The target is phosphoserine phosphatase from Gammaproteobacteria, an enzyme that removes the phosphate from phosphoserine to yield serine. The sequence used here may be one domain of the full protein. The binder is a 94-residue miniprotein whose contacts come mostly from two helices and the acidic loop between them.

Target sequence: MSFSPRIVVFDLDVTLTEYDTFLPFIVGYLRHHRKRRSLLLWKLPVALLKFWRWGDRTWLKTEMLRAFIGGEPRARVAEWTERFVDDLLDEAMREQGLVQLRTYQRQGVRVILASASFDIYVERIAEKLGIEEVLATRSAWNSRGRLVGMDGENCRDEEKLRRVKALPDMPEDGVGVAAYSDSHADLPLLSWAEHGVAVCPSKRLFHQVGGLGLEVVRW

Starting binder sequence: GDDDDDAAALRDAVLDAALDKAFELLHLILYGDNDDGDFGDDDDDDDDDEEQERRLAKAMAVLLLARFRVLFPDEESARLYNRMYGAVMAYFDQ

Folding the sequences together gives this model.
Amino acid sequence: MSFSPRIVVFDLDVTLTEYDTFLPFIVGYLRHHRKRRSLLLWKLPVALLKFWRWGDRTWLKTEMLRAFIGGEPRARVAEWTERFVDDLLDEAMREQGLVQLRTYQRQGVRVILASASFDIYVERIAEKLGIEEVLATRSAWNSRGRLVGMDGENCRDEEKLRRVKALPDMPEDGVGVAAYSDSHADLPLLSWAEHGVAVCPSKRLFHQVGGLGLEVVRW
Amino acid sequence: GDDDDDAAALRDAVLDAALDKAFELLHLILYGDNDDGDFGDDDDDDDDDEEQERRLAKAMAVLLLARFRVLFPDEESARLYNRMYGAVMAYFDQ
Repeated sequence: MSFSPRIVVFDLDVTLTEYDTFLPFIVGYLRHHRKRRSLLLWKLPVALLKFWRWGDRTWLKTEMLRAFIGGEPRARVAEWTERFVDDLLDEAMREQGLVQLRTYQRQGVRVILASASFDIYVERIAEKLGIEEVLATRSAWNSRGRLVGMDGENCRDEEKLRRVKALPDMPEDGVGVAAYSDSHADLPLLSWAEHGVAVCPSKRLFHQVGGLGLEVVRW
Repeated sequence: GDDDDDAAALRDAVLDAALDKAFELLHLILYGDNDDGDFGDDDDDDDDDEEQERRLAKAMAVLLLARFRVLFPDEESARLYNRMYGAVMAYFDQ
């Protein structure tokens, strides 16, 4: 172990998990609330058309959340979230990633989970993994406790780094920080951290590894 | 009766198949073809606007045909649905 960080930041999707969790989460919700299938047949084509004309990937992600789960009460979403997270933690985590996480936790290293996925299930994952500090894309709920969409910005790229740096007692220059991610969408975070680790990196991230001095791991 | 239960089961099967195809296309629209982790796969950088438009159009066609099948459950409409679905897949899979 050549680097002993004071703080570690983990991405979730395809870094600690074997796959991206967003689509499985919303599709699984639909499969457990099957009468929403008809509603989805009406809403999804409209959302895709609007995406084609005006939207971007962040907008599409929000509209998919709205189409699949929009208007659902907190309790019903929470019930599905528990089942989804339990299955995910049991079957779809990268074992070596969990070993590394547990090692940092035993050493008393400050652990932060920072994900573009929605707080709805990311916070439950963090809780079950014993991670107290979580930065996720925020979900918006109305006064009656019904899901309405995204609140604020997608937690990726520069926004993810901004939110990490805004946490209490974070170094401005990334000294003492290790960061783990699989995706070029986290290049600002990986570059800022003193020790950036590319986990099973995407092709785009892998091309940047040498120029940025990132360690590569194959978990 | 039994006929009503069979018709509902068939309708559910058509809905589920159409939605599964749409979800497959949504995966490609959202993530490209690189989520499966093959390091040598070039398609995450090679997706262009034309390919994304094709995926979007295919997904919309699949969903609209599913709406048609749900709204018109008779056997004549089912045969039309099957022909149109086949034509859509043949057109977009060229």

The binding site is mostly helical and has two characters. One part is greasy, with Phe22, Leu23, Val27, Leu30, Leu40, Leu41, Trp42, Leu44, Pro45, Leu48, Phe51, Trp52, Leu60 and Met64. The other is strongly basic, with Arg31, Arg34 and Arg37 along one stretch and Arg57 further on. A few acidic residues, including Asp20, sit at the edge.

The starting binder answered both. On its first helix, Asp12, Asp16 and Asp20 formed salt bridges with the target's arginines, while Leu15, Phe23, Leu26 and Leu30 covered greasy surface. Its second helix laid Leu56, Met60 and Leu63 against the target between Leu44 and Trp52. Every structure and every effect described below was computed from modelled interfaces; none was measured in an experiment.

Each step tried its mutations on the working design, meaning the best version so far.

## Step 1: Leu30Ile + Asp42Phe

Leu30, on the binder's first helix, rested against the target's Leu60 and Met64, and its backbone hydrogen-bonded to Arg57. Asp42, in the loop, had no lasting contact with the target. What happens when one greasy residue is reshaped and another is added?

On the matter of Leu30Ile + Asp42Phe, predicted binding was essentially unaffected, so the starting binder remained the working design. Ile30 kept Met64 but lost Leu60 and the backbone bond to Arg57. Phe42 made its own backbone bond to Arg57 and lay against that residue. The new loop contact may have offset what the helix gave up, though the pair was never separated.

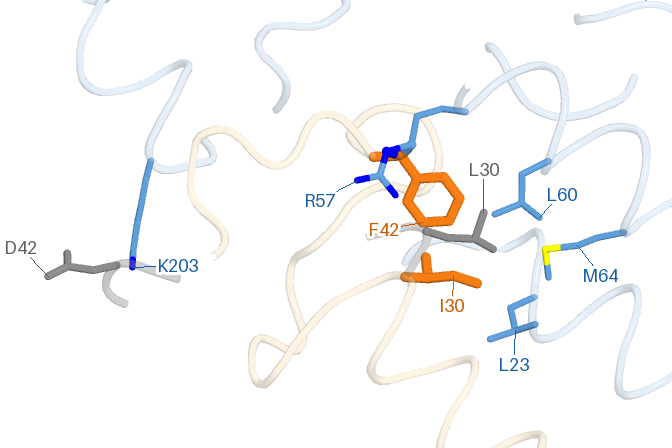
Close-up of Leu30Ile + Asp42Phe, with the old side chains in gray, the new ones in orange and the target's residues, including Arg57, Leu60 and Met64, in blue. In every panel, a dashed line is a polar contact in that particular model; only those that persist from model to model count as bonds in the text.

## Step 2: Leu15Trp + Ala66Trp

Leu15, on the first helix, touched the target's Arg37 and Leu41. Ala66, on the second, made a small contact with the same Leu41. Both mutations brought in a large aromatic ring.

With Leu15Trp + Ala66Trp on board, the binder's affinity for the target was expected to hold about steady, and the working design did not change. Trp15 kept both of its neighbors and added Ser38, while Trp66 still met only Leu41. Elsewhere, Asp12 gained a salt bridge with Arg34, but Asp16 lost one with Arg37, and Phe23 came away from the target's Leu30 and Leu40. The extra bulk seems to have traded contacts rather than added to them.

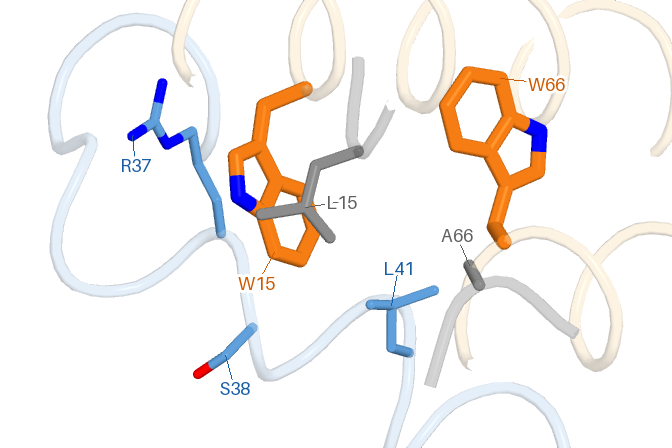
Close-up of Leu15Trp + Ala66Trp beside the target's Arg37, Ser38 and Leu41.

## Step 3: Phe23Arg + His27Ser

Phe23 sat in the middle of the first helix, against the target's Val27, Leu30, Leu40 and Phe68. One turn along, His27 lay on the target's Leu23. The mutations put a charged side chain at the first position and a small polar one at the second.

The binder with Phe23Arg + His27Ser was predicted to underperform the working design, and it was set aside. Arg23 held on to Val27 alone, and Ser27 made only a glancing contact with Leu23. A likely reason is that a charged side chain is a poor match for a greasy patch, although the smaller Ser27 may share the blame.

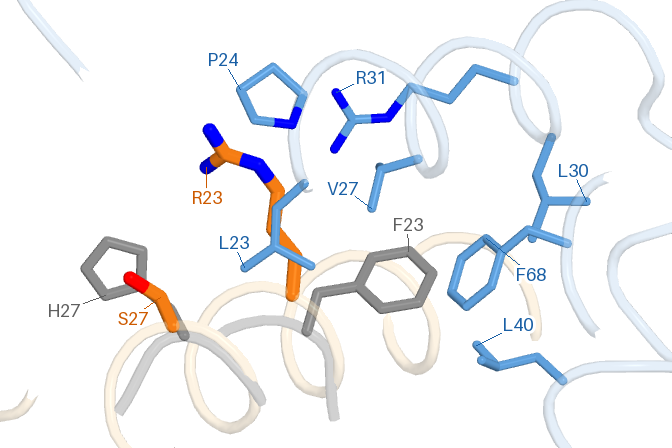
Close-up of Phe23Arg + His27Ser near the target's Leu23, Val27, Leu30, Leu40 and Phe68.

## Step 4: Phe39Met

Phe39 sat in the loop between the helices and made no lasting contact with the target. The mutation swapped its rigid ring for a slimmer, more flexible side chain that is still greasy.

The predicted affinity conferred by Phe39Met exceeded that of the working design, so the mutation was carried forward. Met39 now rested on the target's Arg57. Farther off, the binder's Asp36 met Ser202 and its Val70 met Leu41, while Leu15 lost Leu41 and Met60 lost Trp52. The gain could reflect the new methionine contact or simply the removal of the bulky ring; this step could not tell which.

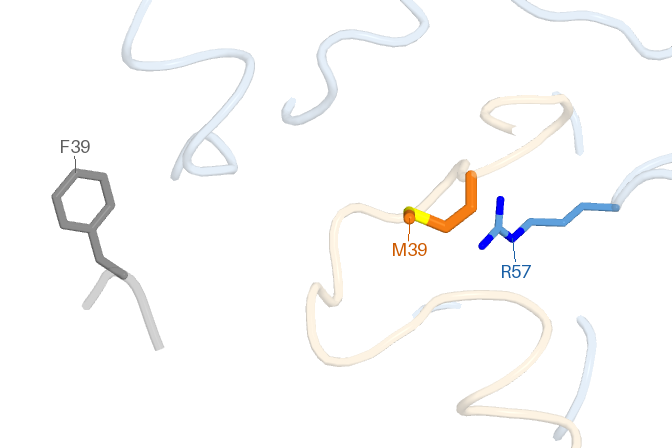
Close-up of Phe39Met near the target's Arg57, with the old binder laid onto the new pose.

## Step 5: Arg67Ala

Arg67, on the second helix, lay along the target's Trp42. Alanine cuts that long, charged side chain back to a stub.

Owing to Arg67Ala, the complex was predicted to weaken greatly, and the working design kept its arginine. Ala67 only grazed the target's Leu41 and no longer reached Trp42. Phe23, on the other helix, also lost Leu40. The simplest inference is that alanine is too small to cover the tryptophan.

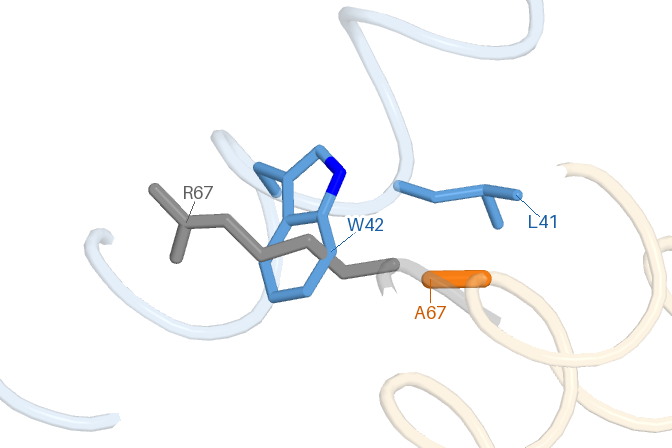
Close-up of Arg67Ala beside the target's Leu41 and Trp42.

## Step 6: Tyr31Lys

Tyr31, near the end of the first helix, hydrogen-bonded to the target's Asp20 and also leaned on Leu23. Lysine carries a positive charge, which on paper could suit an aspartate.

Binding to the target was what this step examined for the Tyr31Lys variant, and the predicted result was a loss relative to the working design, which stood. The binder shifted in its modelled position, and Lys31 settled against nothing on the target. The binder's Leu30 also let go of the target's Leu23, and its Asp36 of Ser202. Lysine has no aromatic ring to lay on Leu23, which may be why its charge alone was not enough.

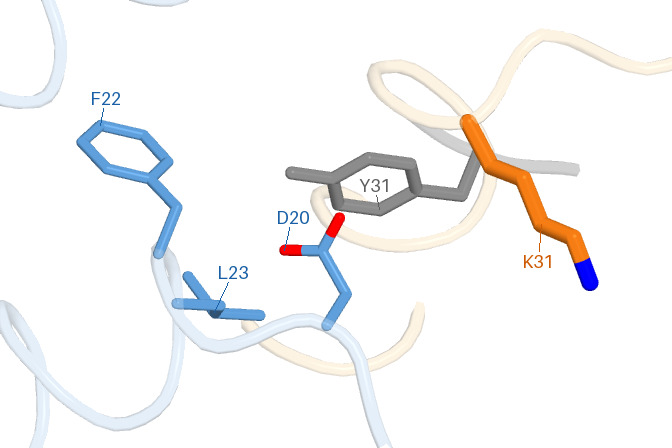
Close-up of Tyr31Lys near the target's Asp20, Phe22 and Leu23.

## Step 7: Ile29Tyr + Leu63Gly

Ile29, on the first helix, touched the target's Phe51, and its backbone hydrogen-bonded to Arg57. Leu63, on the second, sat against the target's Leu44 and Pro45. One mutation enlarged a side chain; the other removed one altogether.

On the matter of Ile29Tyr + Leu63Gly, binding was predicted to suffer badly, and neither mutation was kept. The model could not place the variant reliably, so there are no new contacts to read. Glycine leaves nothing to cover Leu44 and Pro45, a plausible part of the problem, but the pair does not show how much each mutation cost.

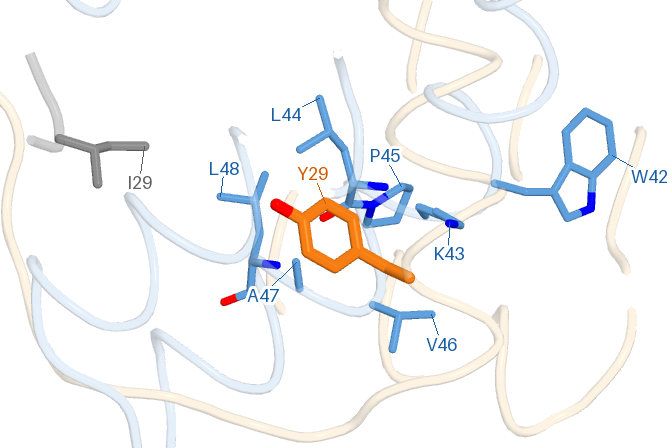
Close-up of Ile29Tyr, laid onto the earlier design's pose, near the target's Trp42, Leu44, Pro45 and Leu48.

## Step 8: Arg67His

This step returned to Arg67 and its contact with the target's Trp42. Histidine is shorter than arginine but, unlike alanine, keeps a ring and some polarity.

Should the binder carry Arg67His, its affinity for the target was expected to fall, so arginine stayed. Yet His67 looked busy: its side chain hydrogen-bonded to the backbone of the target's Leu41 and touched Leu41, Trp42 and Pro45. The binder's Leu56 did lose Leu48 elsewhere, but the contacts do not really explain the loss.

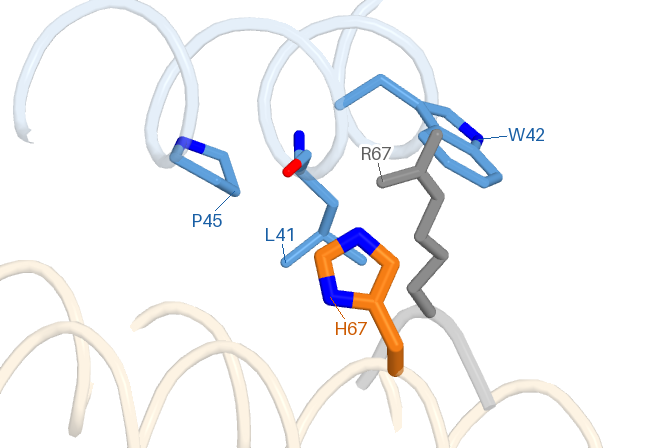
Close-up of Arg67His beside the target's Leu41, Trp42 and Pro45.

## Step 9: Tyr31Leu

Tyr31 came up again, with its hydrogen bond to the target's Asp20 and its contact with Leu23. Leucine keeps the greasy character but gives up the hydroxyl group.

The binder with Tyr31Leu was predicted to fall far short of the working design, which was left alone. No dependable placement emerged for the variant, so its contacts cannot be described. Leucine's side chain cannot hydrogen-bond to Asp20, and that missing polarity is the likeliest reason.

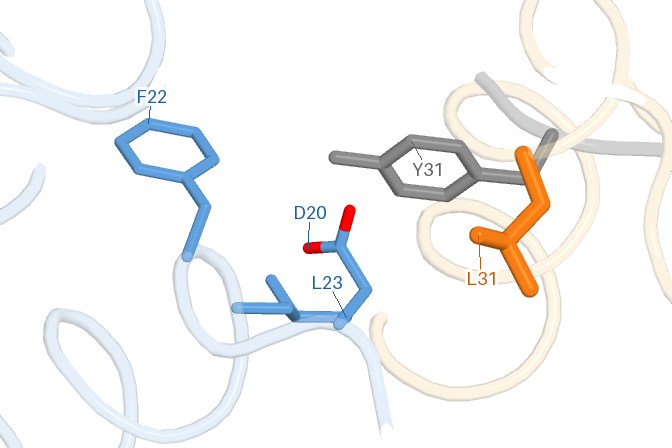
Close-up of Tyr31Leu near the target's Asp20, Phe22 and Leu23.

## Step 10: His27Leu + Leu30Tyr

In the working design, His27 lay on the target's Leu23. The binder's Leu30 touched Phe22, Leu23, Leu60 and Met64, with its backbone bonded to Arg57. The mutations made position 27 greasier and position 30 larger and more polar.

The predicted affinity conferred by His27Leu + Leu30Tyr trailed that of the working design by a wide margin, and both mutations were dropped. Leu27 still met Leu23. Tyr30 kept the backbone bond, Phe22, Leu60 and Met64, gained Lys61 and lost Leu23. With so much preserved, the contacts do not account for so large a drop, and the two mutations cannot be told apart.

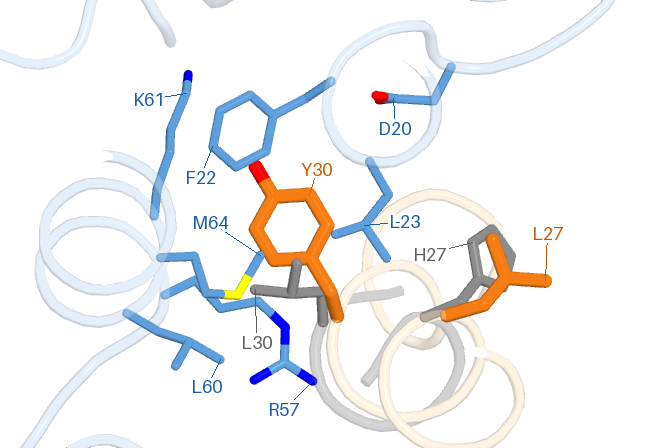
Close-up of His27Leu + Leu30Tyr near the target's Leu23, Arg57, Leu60, Lys61 and Met64.

## Step 11: Asp12Gln

Asp12, near the start of the first helix, formed salt bridges with the target's Arg34 and Arg37. Glutamine is polar and slightly longer, but it has no charge.

Owing to Asp12Gln, the complex was predicted to weaken severely, and the aspartate was retained. The variant had no trustworthy modelled position. A neutral side chain cannot form a salt bridge, and next to two arginines that loss is the natural suspect.

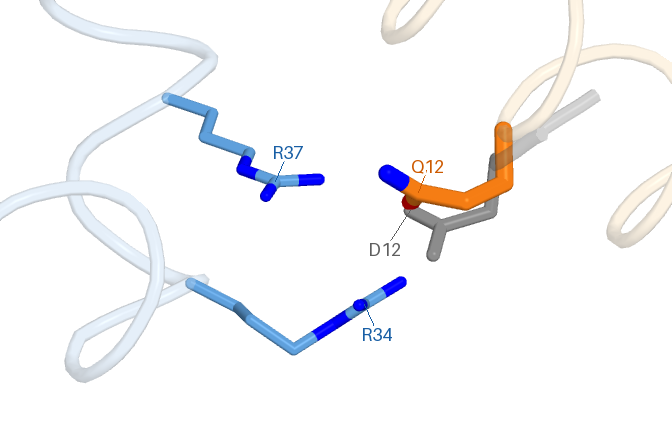
Close-up of Asp12Gln beside the target's Arg34 and Arg37.

## Step 12: Asp20Asn + Leu30Val

The binder's Asp20, on the first helix, paired with the target's Arg31. Its Leu30 held its place among Phe22, Leu23, Leu60 and Met64, with its backbone bonded to Arg57. Asparagine removes a charge, and valine shortens a greasy side chain.

Binding to the target was examined for the Asp20Asn + Leu30Val variant, and the predicted result was a large loss relative to the working design, which carried on unchanged. Again the model settled on no reliable arrangement. Losing the negative charge opposite Arg31 probably hurt, but the shorter valine may have contributed.

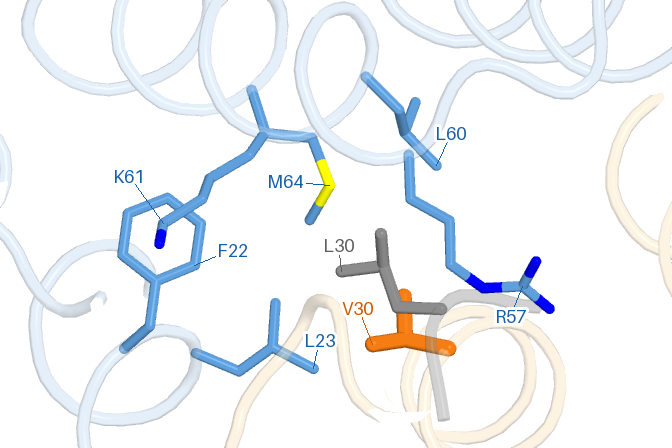
Close-up of Leu30Val near the target's Phe22, Leu23, Arg57, Leu60 and Met64.

## Step 13: Asp43Leu + Gln52Phe

Asp43, in the loop, had no lasting contact with the target. Gln52, at the start of the second helix, only brushed the target's Phe51 and Arg57. Both mutations replaced polar side chains with greasy ones.

On the matter of Asp43Leu + Gln52Phe, binding was predicted to suffer, and the working design kept its original residues. Leu43 reached Gly55 and Phe52 lay on Phe51, yet the binder's Ile29 lost its own contact with Phe51. The large new ring may have crowded out the isoleucine, though Asp43Leu could also have played a part.

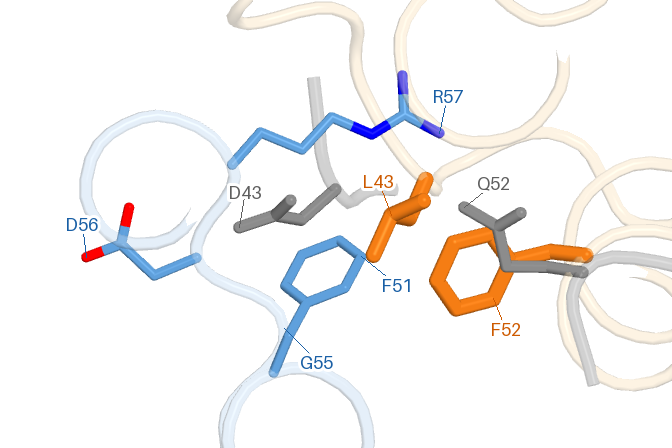
Close-up of Asp43Leu + Gln52Phe near the target's Phe51, Gly55 and Arg57.

## Step 14: Met39Gly

Met39, introduced in step 4, rested on the target's Arg57. Glycine removes the side chain completely, which tests how much that contact matters.

Should the binder carry Met39Gly, its affinity for the target was expected to hold roughly steady, so Met39 stayed by default. Gly39 touched nothing on the target. The methionine's contact with Arg57 therefore seems to be worth little, and the earlier gain may owe more to the departure of Phe39.

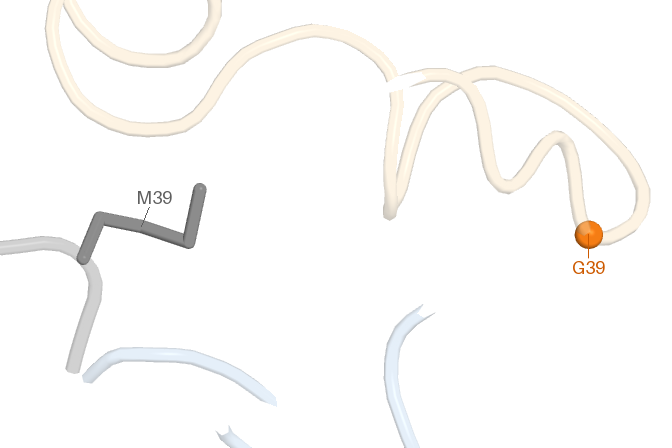
Close-up of Met39Gly, with the old binder laid onto the new pose and no target residue close enough to be drawn.

## Step 15: Glu51Met + Gln52Leu

Glu51, at the start of the second helix, had no lasting contact with the target. Its neighbor Gln52 only brushed the target's Phe51 and Arg57. Here a charged and a neutral polar residue both became greasy.

The binder with Glu51Met + Gln52Leu was predicted to outbind the working design by a large margin, and both mutations were carried forward. Leu52 now sat against Phe51, while Met51 still touched nothing. The binder's Leu15 gained Arg37 and Leu41, whereas its Phe23 lost Leu30, Leu40 and Phe68. Greasy Leu52 is a better match for Phe51 than glutamine was, which may explain part of the gain; the share due to Met51 is unknown.

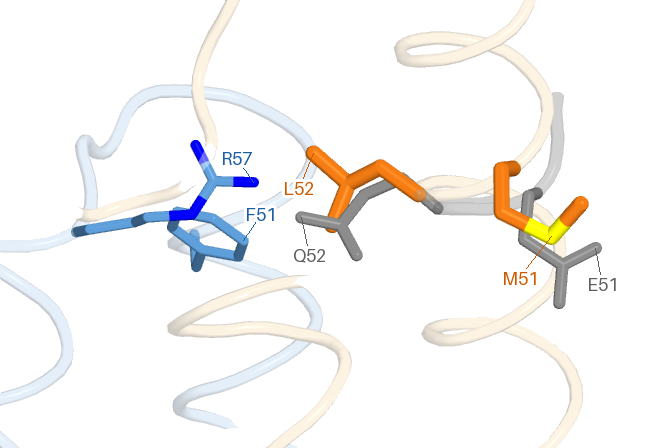
Close-up of Glu51Met + Gln52Leu near the target's Phe51 and Arg57.

## Step 16: Asn34Asp

Asn34, in the loop just after the first helix, made no lasting contact with the target. Aspartate is nearly the same size but adds a negative charge.

The predicted affinity conferred by Asn34Asp roughly equaled that of the working design, which kept its asparagine. Asp34 touched nothing either, so a flat result is unsurprising.

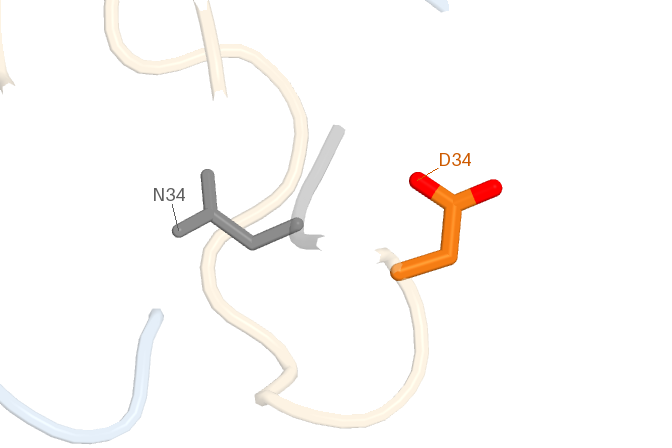
Close-up of Asn34Asp, where no target residue is close enough to be drawn.

## The best design and what this target wants

The best design overall was the one reached at step 15, carrying Phe39Met, Glu51Met and Gln52Leu. It was predicted to bind far better than the starting binder.

Final binder sequence: GDDDDDAAALRDAVLDAALDKAFELLHLILYGDNDDGDMGDDDDDDDDDEMLERRLAKAMAVLLLARFRVLFPDEESARLYNRMYGAVMAYFDQ

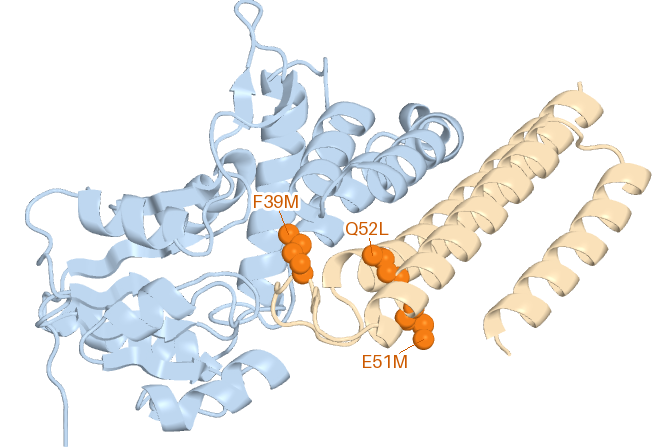
The whole final complex, with the target in pale blue, the binder in pale orange and the side chains that differ from the start shown as orange spheres.

The predictions favor a binder that matches the site's two characters. Facing the arginines, the first helix wants acids. Asp12 is the clearest case, since removing its charge alone was predicted to be very costly. Asp16 and Asp20 also pair with arginines in the final model, but Asp16 was never mutated, and Asp20 was tested only alongside Leu30Val.

Tyr31 needs to be both aromatic and polar: lysine and leucine each failed there on their own. Arg67 wants to stay arginine, which in the final model lies on the target's Trp42 and hydrogen-bonds through its side chain to the backbone of Leu41. Alanine was much worse, and histidine was worse despite good-looking contacts.

The greasy patches want greasy side chains of the right size. Leu52 against the target's Phe51 belonged to the most successful pair, while phenylalanine at the same position belonged to a losing one. The binder's Phe23, Ile29, Leu30 and Leu63 look worth keeping, but their evidence comes only from paired mutations, and Leu30Ile was tolerated in one of those pairs. At position 39, methionine and glycine were both predicted to do better than phenylalanine, so avoiding the bulky ring seems to matter more than gaining a contact.

What to avoid, then, is neutralizing Asp12, altering Tyr31 or Arg67, and putting charge into the patch around Phe23. More contacts did not reliably mean stronger predicted binding, and only experiments can show whether any of these designs binds at all.